# A minibinder against a short-chain dehydrogenase

The target was an NAD(P)-dependent dehydrogenase of the short-chain alcohol dehydrogenase family, from Actinomycetes.

Target sequence: MTTADGAVTAVEALPEVDILVNNLGIFGAQPAMEITDDDWRRYFEVNVLAAIRLTRAYLPGMRERGWGRIQYIASDSAVVIPTEMIHYGVSKTALLAVSRGFAKEAAGSGVTVNSVIAGPTHTGGVEQFVRSLVGDDLPWDVAQREFMLRHRPQSLLRRLIEPAEIANLVVYLASPLASATTGAAVRVDGGYVDAILP

Starting binder sequence: GLKIKEYAQNEEDLEILREVLEEIFEERDLDVDEVDLLMAIIEKFGDVYSDDEPVLLVSAGGLPILVGDDVTRIYYDENDN

Backbone model:
Amino acid sequence: MTTADGAVTAVEALPEVDILVNNLGIFGAQPAMEITDDDWRRYFEVNVLAAIRLTRAYLPGMRERGWGRIQYIASDSAVVIPTEMIHYGVSKTALLAVSRGFAKEAAGSGVTVNSVIAGPTHTGGVEQFVRSLVGDDLPWDVAQREFMLRHRPQSLLRRLIEPAEIANLVVYLASPLASATTGAAVRVDGGYVDAILP
Amino acid sequence: GLKIKEYAQNEEDLEILREVLEEIFEERDLDVDEVDLLMAIIEKFGDVYSDDEPVLLVSAGGLPILVGDDVTRIYYDENDN
């Protein structure tokens, strides 16, 4: 279900949606000079075009009803391009532009459209990776601090972000309270992007 | 065919949902690590957002998940690649 048919299937089952959160993406390390044309096409298809299709399907109805919330979960990799997976970075940067473009299409309608720039996050796989680098015998708070200082020195939190902390922003942006936030790339990256603006 | 699975907003069902999503991601050669964020979003909407306006959350691979105030529904096609 990673094709245009998946978007058609969703729309047939759910013809009216007012809150759409696109949390799409594959990623994987690959040396820049080994990324094939097919790899580039696949990342655009899965990470970018799938979200565009869903937005095209639902935005007209949201505009007609005068209210809606559309989000794209991007990444700090959209701004700080990772050398080990530039195709992922490019795809996430593209989502920022997609978000801004559809925010313009929604202008004046009561629909808001934003992207979310998430930073280094505490997942099961990341925890295993951290422990592989700093040792299994440290308390987790010490282990992640050592990891962040050594490998993510730009972070201002000096710890990994908990998934719930990203979810807090996603839920806020979906709410009626976020009525003035649109066309924005909103950071919840622990300050990892070393700049004032994305 | 299109399949629909439903899960209530309680610890038992949410843990089953996590396991099901991990199995789906493994079967589709997707990064299982992405399920952690997906579940955090599902749980937060269930905890905070109580109106009748459900949220369509689309995960990696284009998997549609409808998050409501009482139940979460996953829409998938067993025969889709």

All structures and binding outcomes here are computed predictions, with no measured affinities behind them.

## The loop after strand 2, and helix 2

The first mutant, G61->Q, replaced a binder loop glycine that only grazed the target's T2. It underperformed the starting design in silico. The glutamine reached target residues L24, G25 and V46, while the binder's F45 lost touch with the target's V170. Added contact did not pay, perhaps because this loop relied on glycine's small size or flexibility.

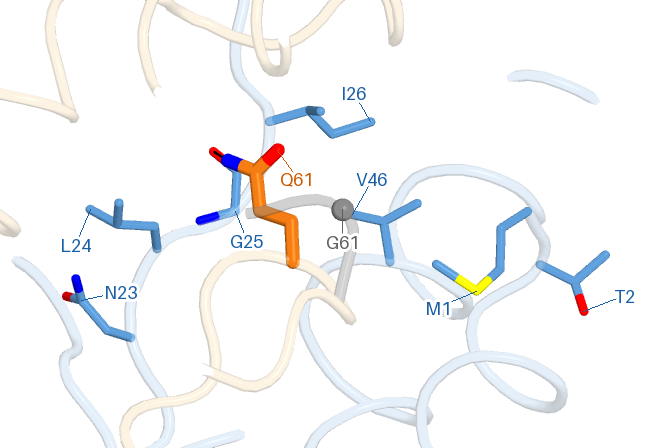
G61->Q near target residues T2, L24, G25 and V46, with the old side chain in gray, the new one in orange and target residues in blue. Only one of the repeated predictions is pictured each time, with dashes for its possible hydrogen bonds; some don't hold up in repeat predictions, and the text doesn't count them.

D33->G removed an aspartate in the binder's helix 2 that hydrogen-bonded to the target's T123 and to the backbone of G124 and G125. The mutant ranked about level with the starting design. Glycine kept only faint contact with T123 and G124, suggesting that these hydrogen bonds added little, as can happen when water competes for the same partners.

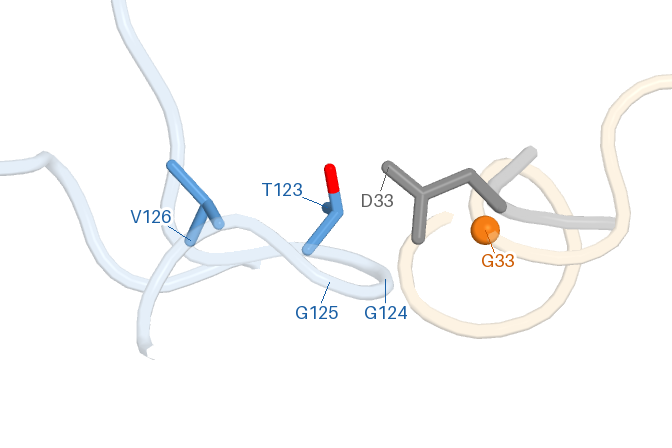
D33->G beside target residues T123 to V126.

A40->L + F45->Y altered the same helix, where A40 had rested against the target's P163 and F45 against V170, V171 and A174. The modelled interaction got much weaker. Leucine touched both P163 and A164, but tyrosine only brushed the target's I19 and V171, and the binder's D33 and D36 lost their hydrogen bonds to the target's G124. Extra bulk may have unseated the helix, or the hydroxyl may have suited the nonpolar patch poorly; neither swap was tested alone.

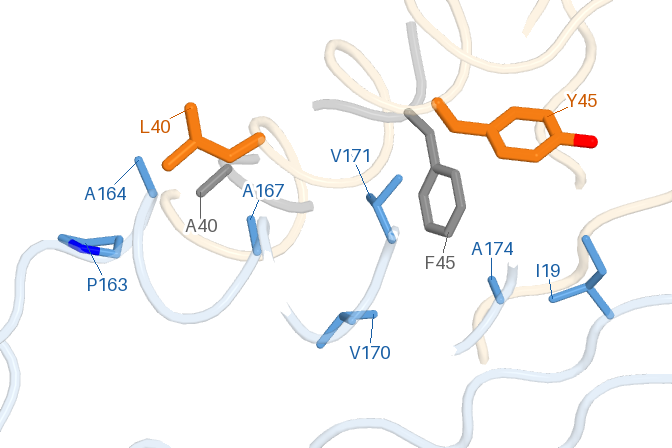
A40->L + F45->Y with target residues I19, P163, A164, V170, V171 and A174.

## Strand 2 and the loop leading into it

In D31->I + L56->V, the binder's loop residue D31 had touched the target's F27. L56, in strand 2, had lain against target residues V17, L20 and Y58 and formed backbone hydrogen bonds with I19 and V21. Predicted binding was essentially unchanged. Isoleucine met both I26 and F27, whereas the shorter valine contacted only I19. A nonpolar gain in the loop may have offset a loss on the strand.

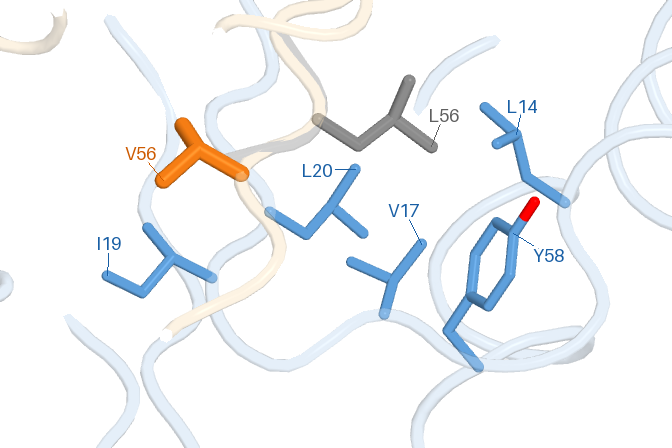
L56->V among target residues L14, V17, I19, L20 and Y58.

F45->I + P54->V exchanged the binder's ring on the target's V170, V171 and A174, together with a loop proline that grazed the target's I19. The pair neither helped nor hurt appreciably in silico. Isoleucine kept just a light touch on V171, while valine met the target's V17 and made backbone hydrogen bonds with D18 and I19. Better strand pairing could have compensated for poorer helix packing.

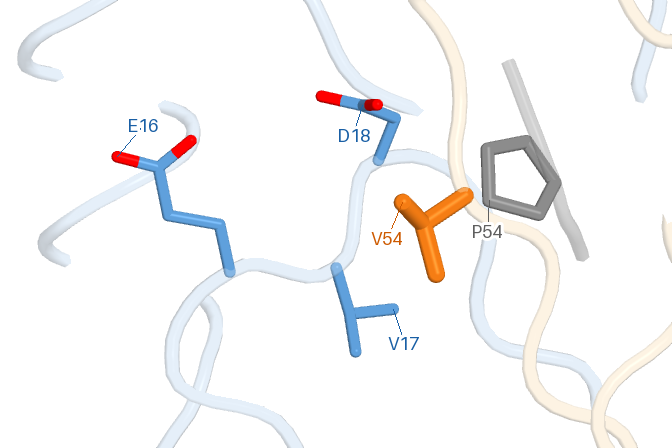
P54->V beside target residues E16, V17 and D18.

Next came E53->K + V58->L. The binder's E53 had sat close to the like charge of the target's D18, and V58 had paired with the backbone of target residues V21 and N23 while touching L54. The ranking stayed about the same, so the starting design remained the best design so far. Lysine found no lasting partner, and leucine only skimmed V21 and N23. Any relief from charge repulsion may have been cancelled by the loss of valine, whose branched shape suits a strand.

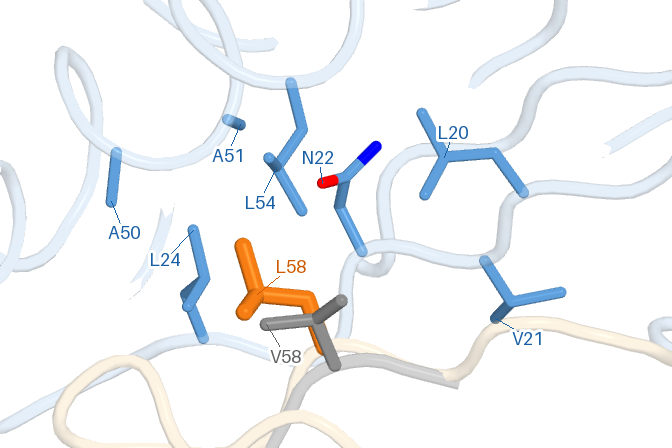
V58->L near target residues V21, N22, L24 and L54.

E53->H + P64->M replaced that same glutamate near the target's D18, along with a proline in the binder's strand 3 that touched the target's A10. This mutant outperformed the starting design in silico and became the best design so far, with both swaps carried forward. Histidine hydrogen-bonded to D18 and lay against D18, I19 and W67, while methionine reached the target's L54 as well as A10. The binder's P54 also gained backbone pairing with D18. Trading repulsion for a fitted ring plausibly contributed, though this mutant could not separate the two swaps.

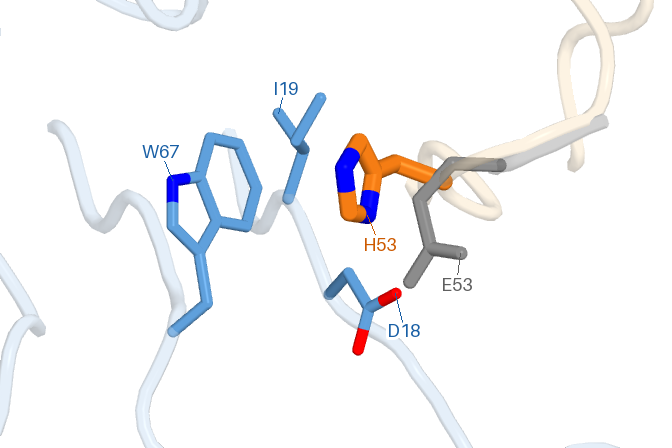
E53->H with target residues D18, I19 and W67.

On that background, P54->K changed the binder proline, which now touched the target's D18 and paired with the backbone of D18 and I19. The modelled interaction got stronger, and this mutant took over as the best design so far. Lysine kept the pairing and added a hydrogen bond from its backbone to D18, as valine had earlier. Elsewhere, the binder's Y49 gained the target's V171 and its D51 gained P176, although H53 lost its hydrogen bond to D18. The likely benefit was the backbone NH that proline lacks; a positive charge may also have suited this acidic stretch, but no salt bridge appeared.

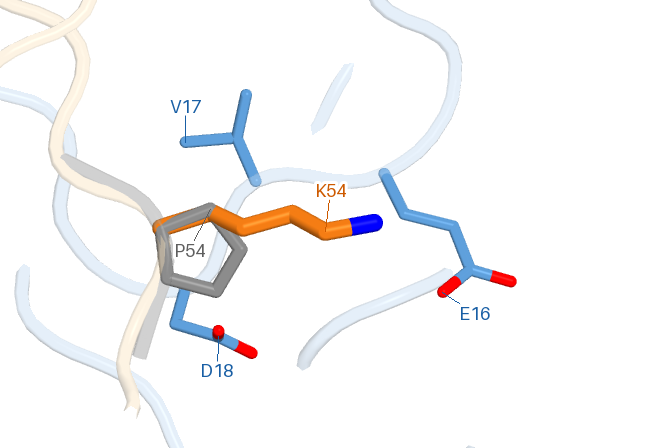
P54->K beside target residues E16, V17 and D18.

## Around the far end of strand 2, and the binder's helices

G62->P replaced a binder loop glycine in slight contact with the target's M1 and T2. It ranked worse than the best design so far. Proline settled against M1, but the new contacts of binder Y49 with target V171 and of binder D51 with target P176 disappeared. Proline's restricted backbone may have bent the loop unfavorably.

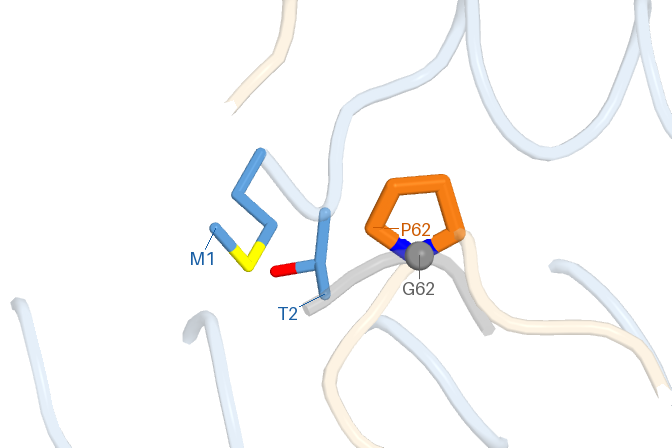
G62->P next to target residues M1 and T2.

V20->T changed a residue in the binder's helix 1 that had no persistent contact with the target. The swap made no real difference to predicted binding. Threonine also stayed clear of the target, as might be expected for a similarly shaped side chain away from the interface.

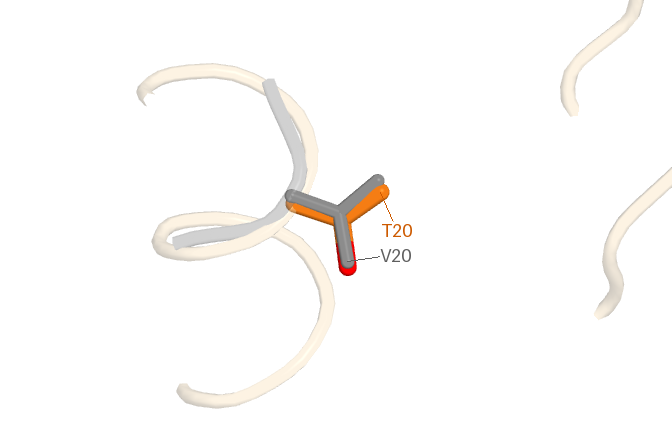
V20->T, with no target residue close enough to be drawn.

V48->F + S59->D enlarged two lightly engaged binder residues: V48 in helix 2 had brushed the target's V171, and S59 in strand 2 its N23 and L24. Together the swaps were expected to hurt. Phenylalanine leaned on V171 and aspartate hydrogen-bonded to N23, yet the binder's L38 lost the target's N23, and its D51 lost P176. Crowding at either site could have outweighed the local gains.

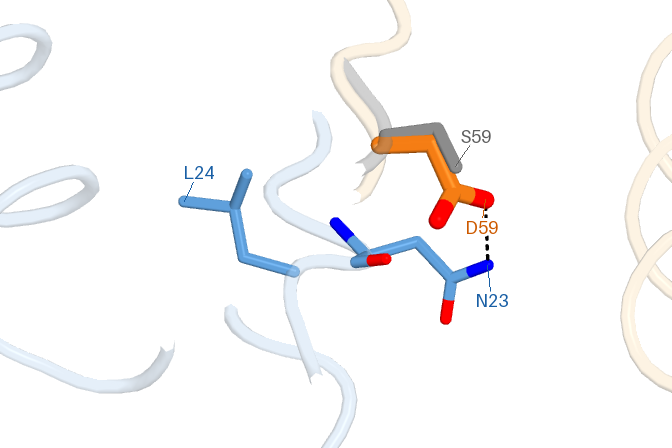
S59->D beside target residues N23 and L24.

E43->K + G62->P reversed a charge in the binder's helix 2, at a position with no lasting target contact, and again replaced the glycine near the target's M1 and T2. In silico, the mutant fell behind the best design so far. Lysine found no partner, proline now touched the target's G6, and the binder's D51 again left P176. Since G62->P had ranked worse alone, the proline was the likelier cause.

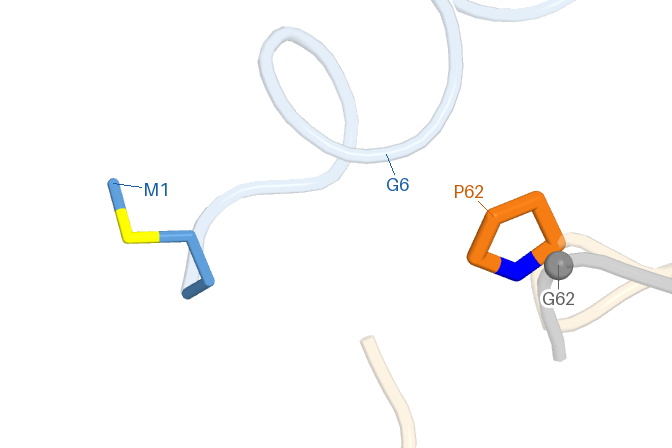
G62->P with target residues M1 and G6.

## The surface around target I19, N23 and V171

H53->Q took away the binder histidine that rested on the target's D18, I19 and W67. The modelled interaction got weaker. Glutamine made only glancing contact with these residues, and the binder's D51 lost P176, although Y49 gained hydrogen bonds to the backbone of target V171 and A174. A flexible amide apparently could not stand in for the flat ring, which supported a role for histidine in the earlier improvement.

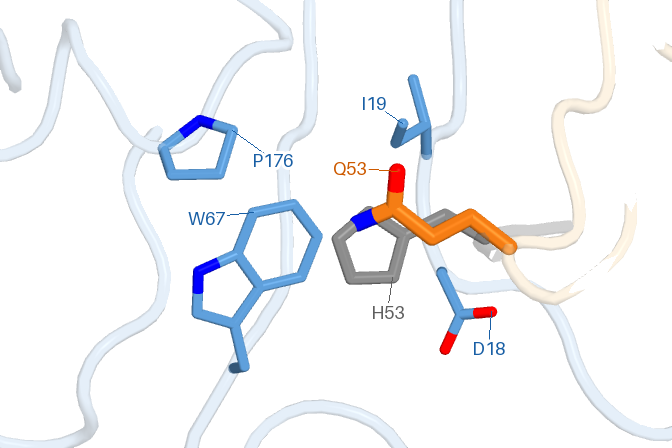
H53->Q with target residues D18, I19, W67 and P176.

With S59->F, an aromatic ring replaced the small binder serine that skimmed the target's N23 and L24. This mutant ranked far worse than the best design so far. Phenylalanine pressed against N23, while the binder's L38 lost that residue and D51 lost the target's P176. The same losses had accompanied aspartate here, suggesting that the position had little room for anything larger than serine.

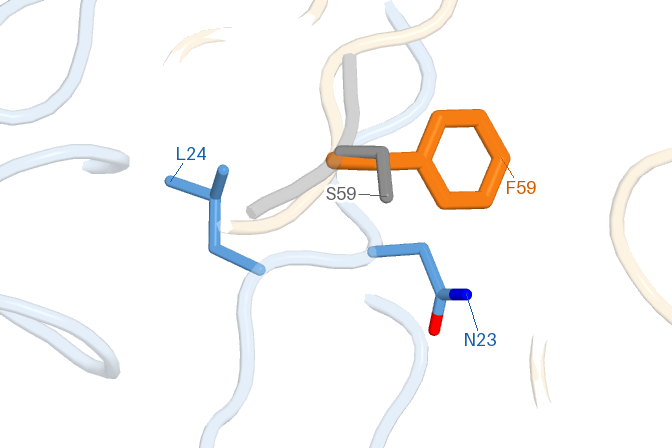
S59->F beside target residues N23 and L24.

F45->E put a charge in place of the binder ring that lay on the target's V171 and A174. The swap was expected to hurt badly. Glutamate kept only V171, and the binder's Y49 and D51 lost the target's I19 and P176, respectively. Shielding a carboxylate from water against a nonpolar surface was probably costly. That reading fitted the other mutants at this position: the one with isoleucine had held level, while the one with the more polar tyrosine had dropped sharply, though each carried a second swap.

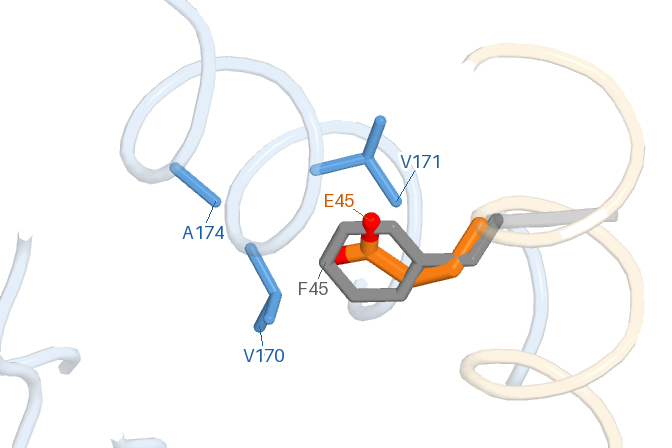
F45->E facing target residues V170, V171 and A174.

D51->I replaced the binder loop aspartate that touched the target's P176. The mutant underperformed in silico. Isoleucine made no lasting contact with the target. Losing P176 may have mattered, or aspartate, which is common in turns, may have supported the loop's shape better than a branched nonpolar residue.

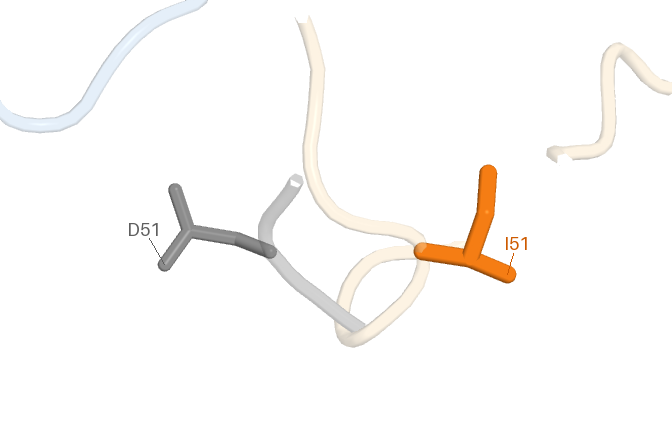
D51->I, with the old binder laid onto the new pose and no target residue close enough to be drawn.

H53->L offered a purely nonpolar side chain where the binder's histidine met the target's D18, I19 and W67. It ranked worse than the best design so far. Leucine touched the same residues, so local contacts did not explain the drop, although the binder's L38 and D51 lost the target's N23 and P176. Taken with the glutamine result, this suggested that a site bordered by both an aspartate and a tryptophan preferred a side chain that was at once flat and polar.

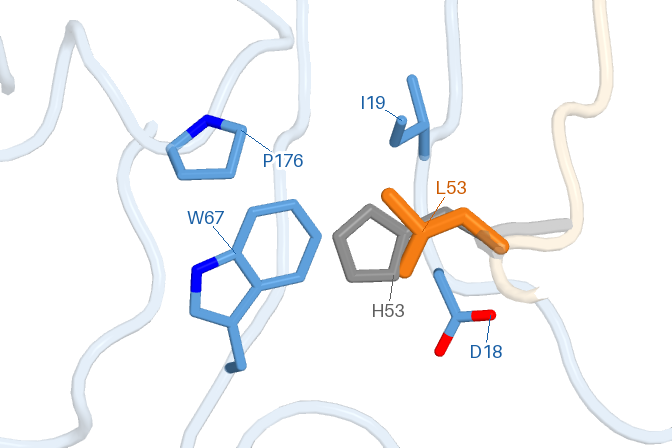
H53->L with target residues D18, I19, W67 and P176.

## The whole interface

The best design overall carried E53->H + P54->K + P64->M. It ranked far better than the starting design, and its interface was predicted with confidence.

Final binder sequence: GLKIKEYAQNEEDLEILREVLEEIFEERDLDVDEVDLLMAIIEKFGDVYSDDHKVLLVSAGGLMILVGDDVTRIYYDENDN

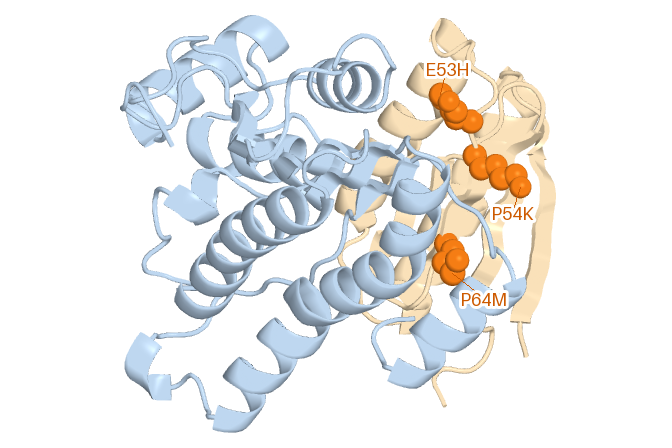
The final complex, with the target in pale blue, the binder in pale orange and the side chains that differ from the start as orange spheres.

The predictions favored a binder that paired its backbone, through positions 54, 56 and 58, with the target's D18, I19, V21 and N23, and laid nonpolar side chains such as L56 and V58 alongside. At the entry to that strand, they preferred histidine at 53, against the target's D18, I19 and W67, and lysine over proline at 54, probably for its free backbone NH. Aspartate at 51 fared better than isoleucine. Methionine at 64 was retained but never tested alone.

Helix 2 supplied the other main contact, with binder L37, A40, I41, K44 and F45 covering the target's helix from P163 to A174, and Y49 following on I19 and V171. Here the models favored a nonpolar residue at 45, whereas the hydrogen bonds from binder D33 appeared dispensable.

Beyond the paired strand, the predictions favored keeping serine at 59 and glycine at 61 and 62. They argued against a negative charge at 45, bulk at 59, proline at 62, and glutamine or leucine at 53. Extra contact alone was a poor guide, since several larger side chains touched more of the target while the modelled interaction got weaker.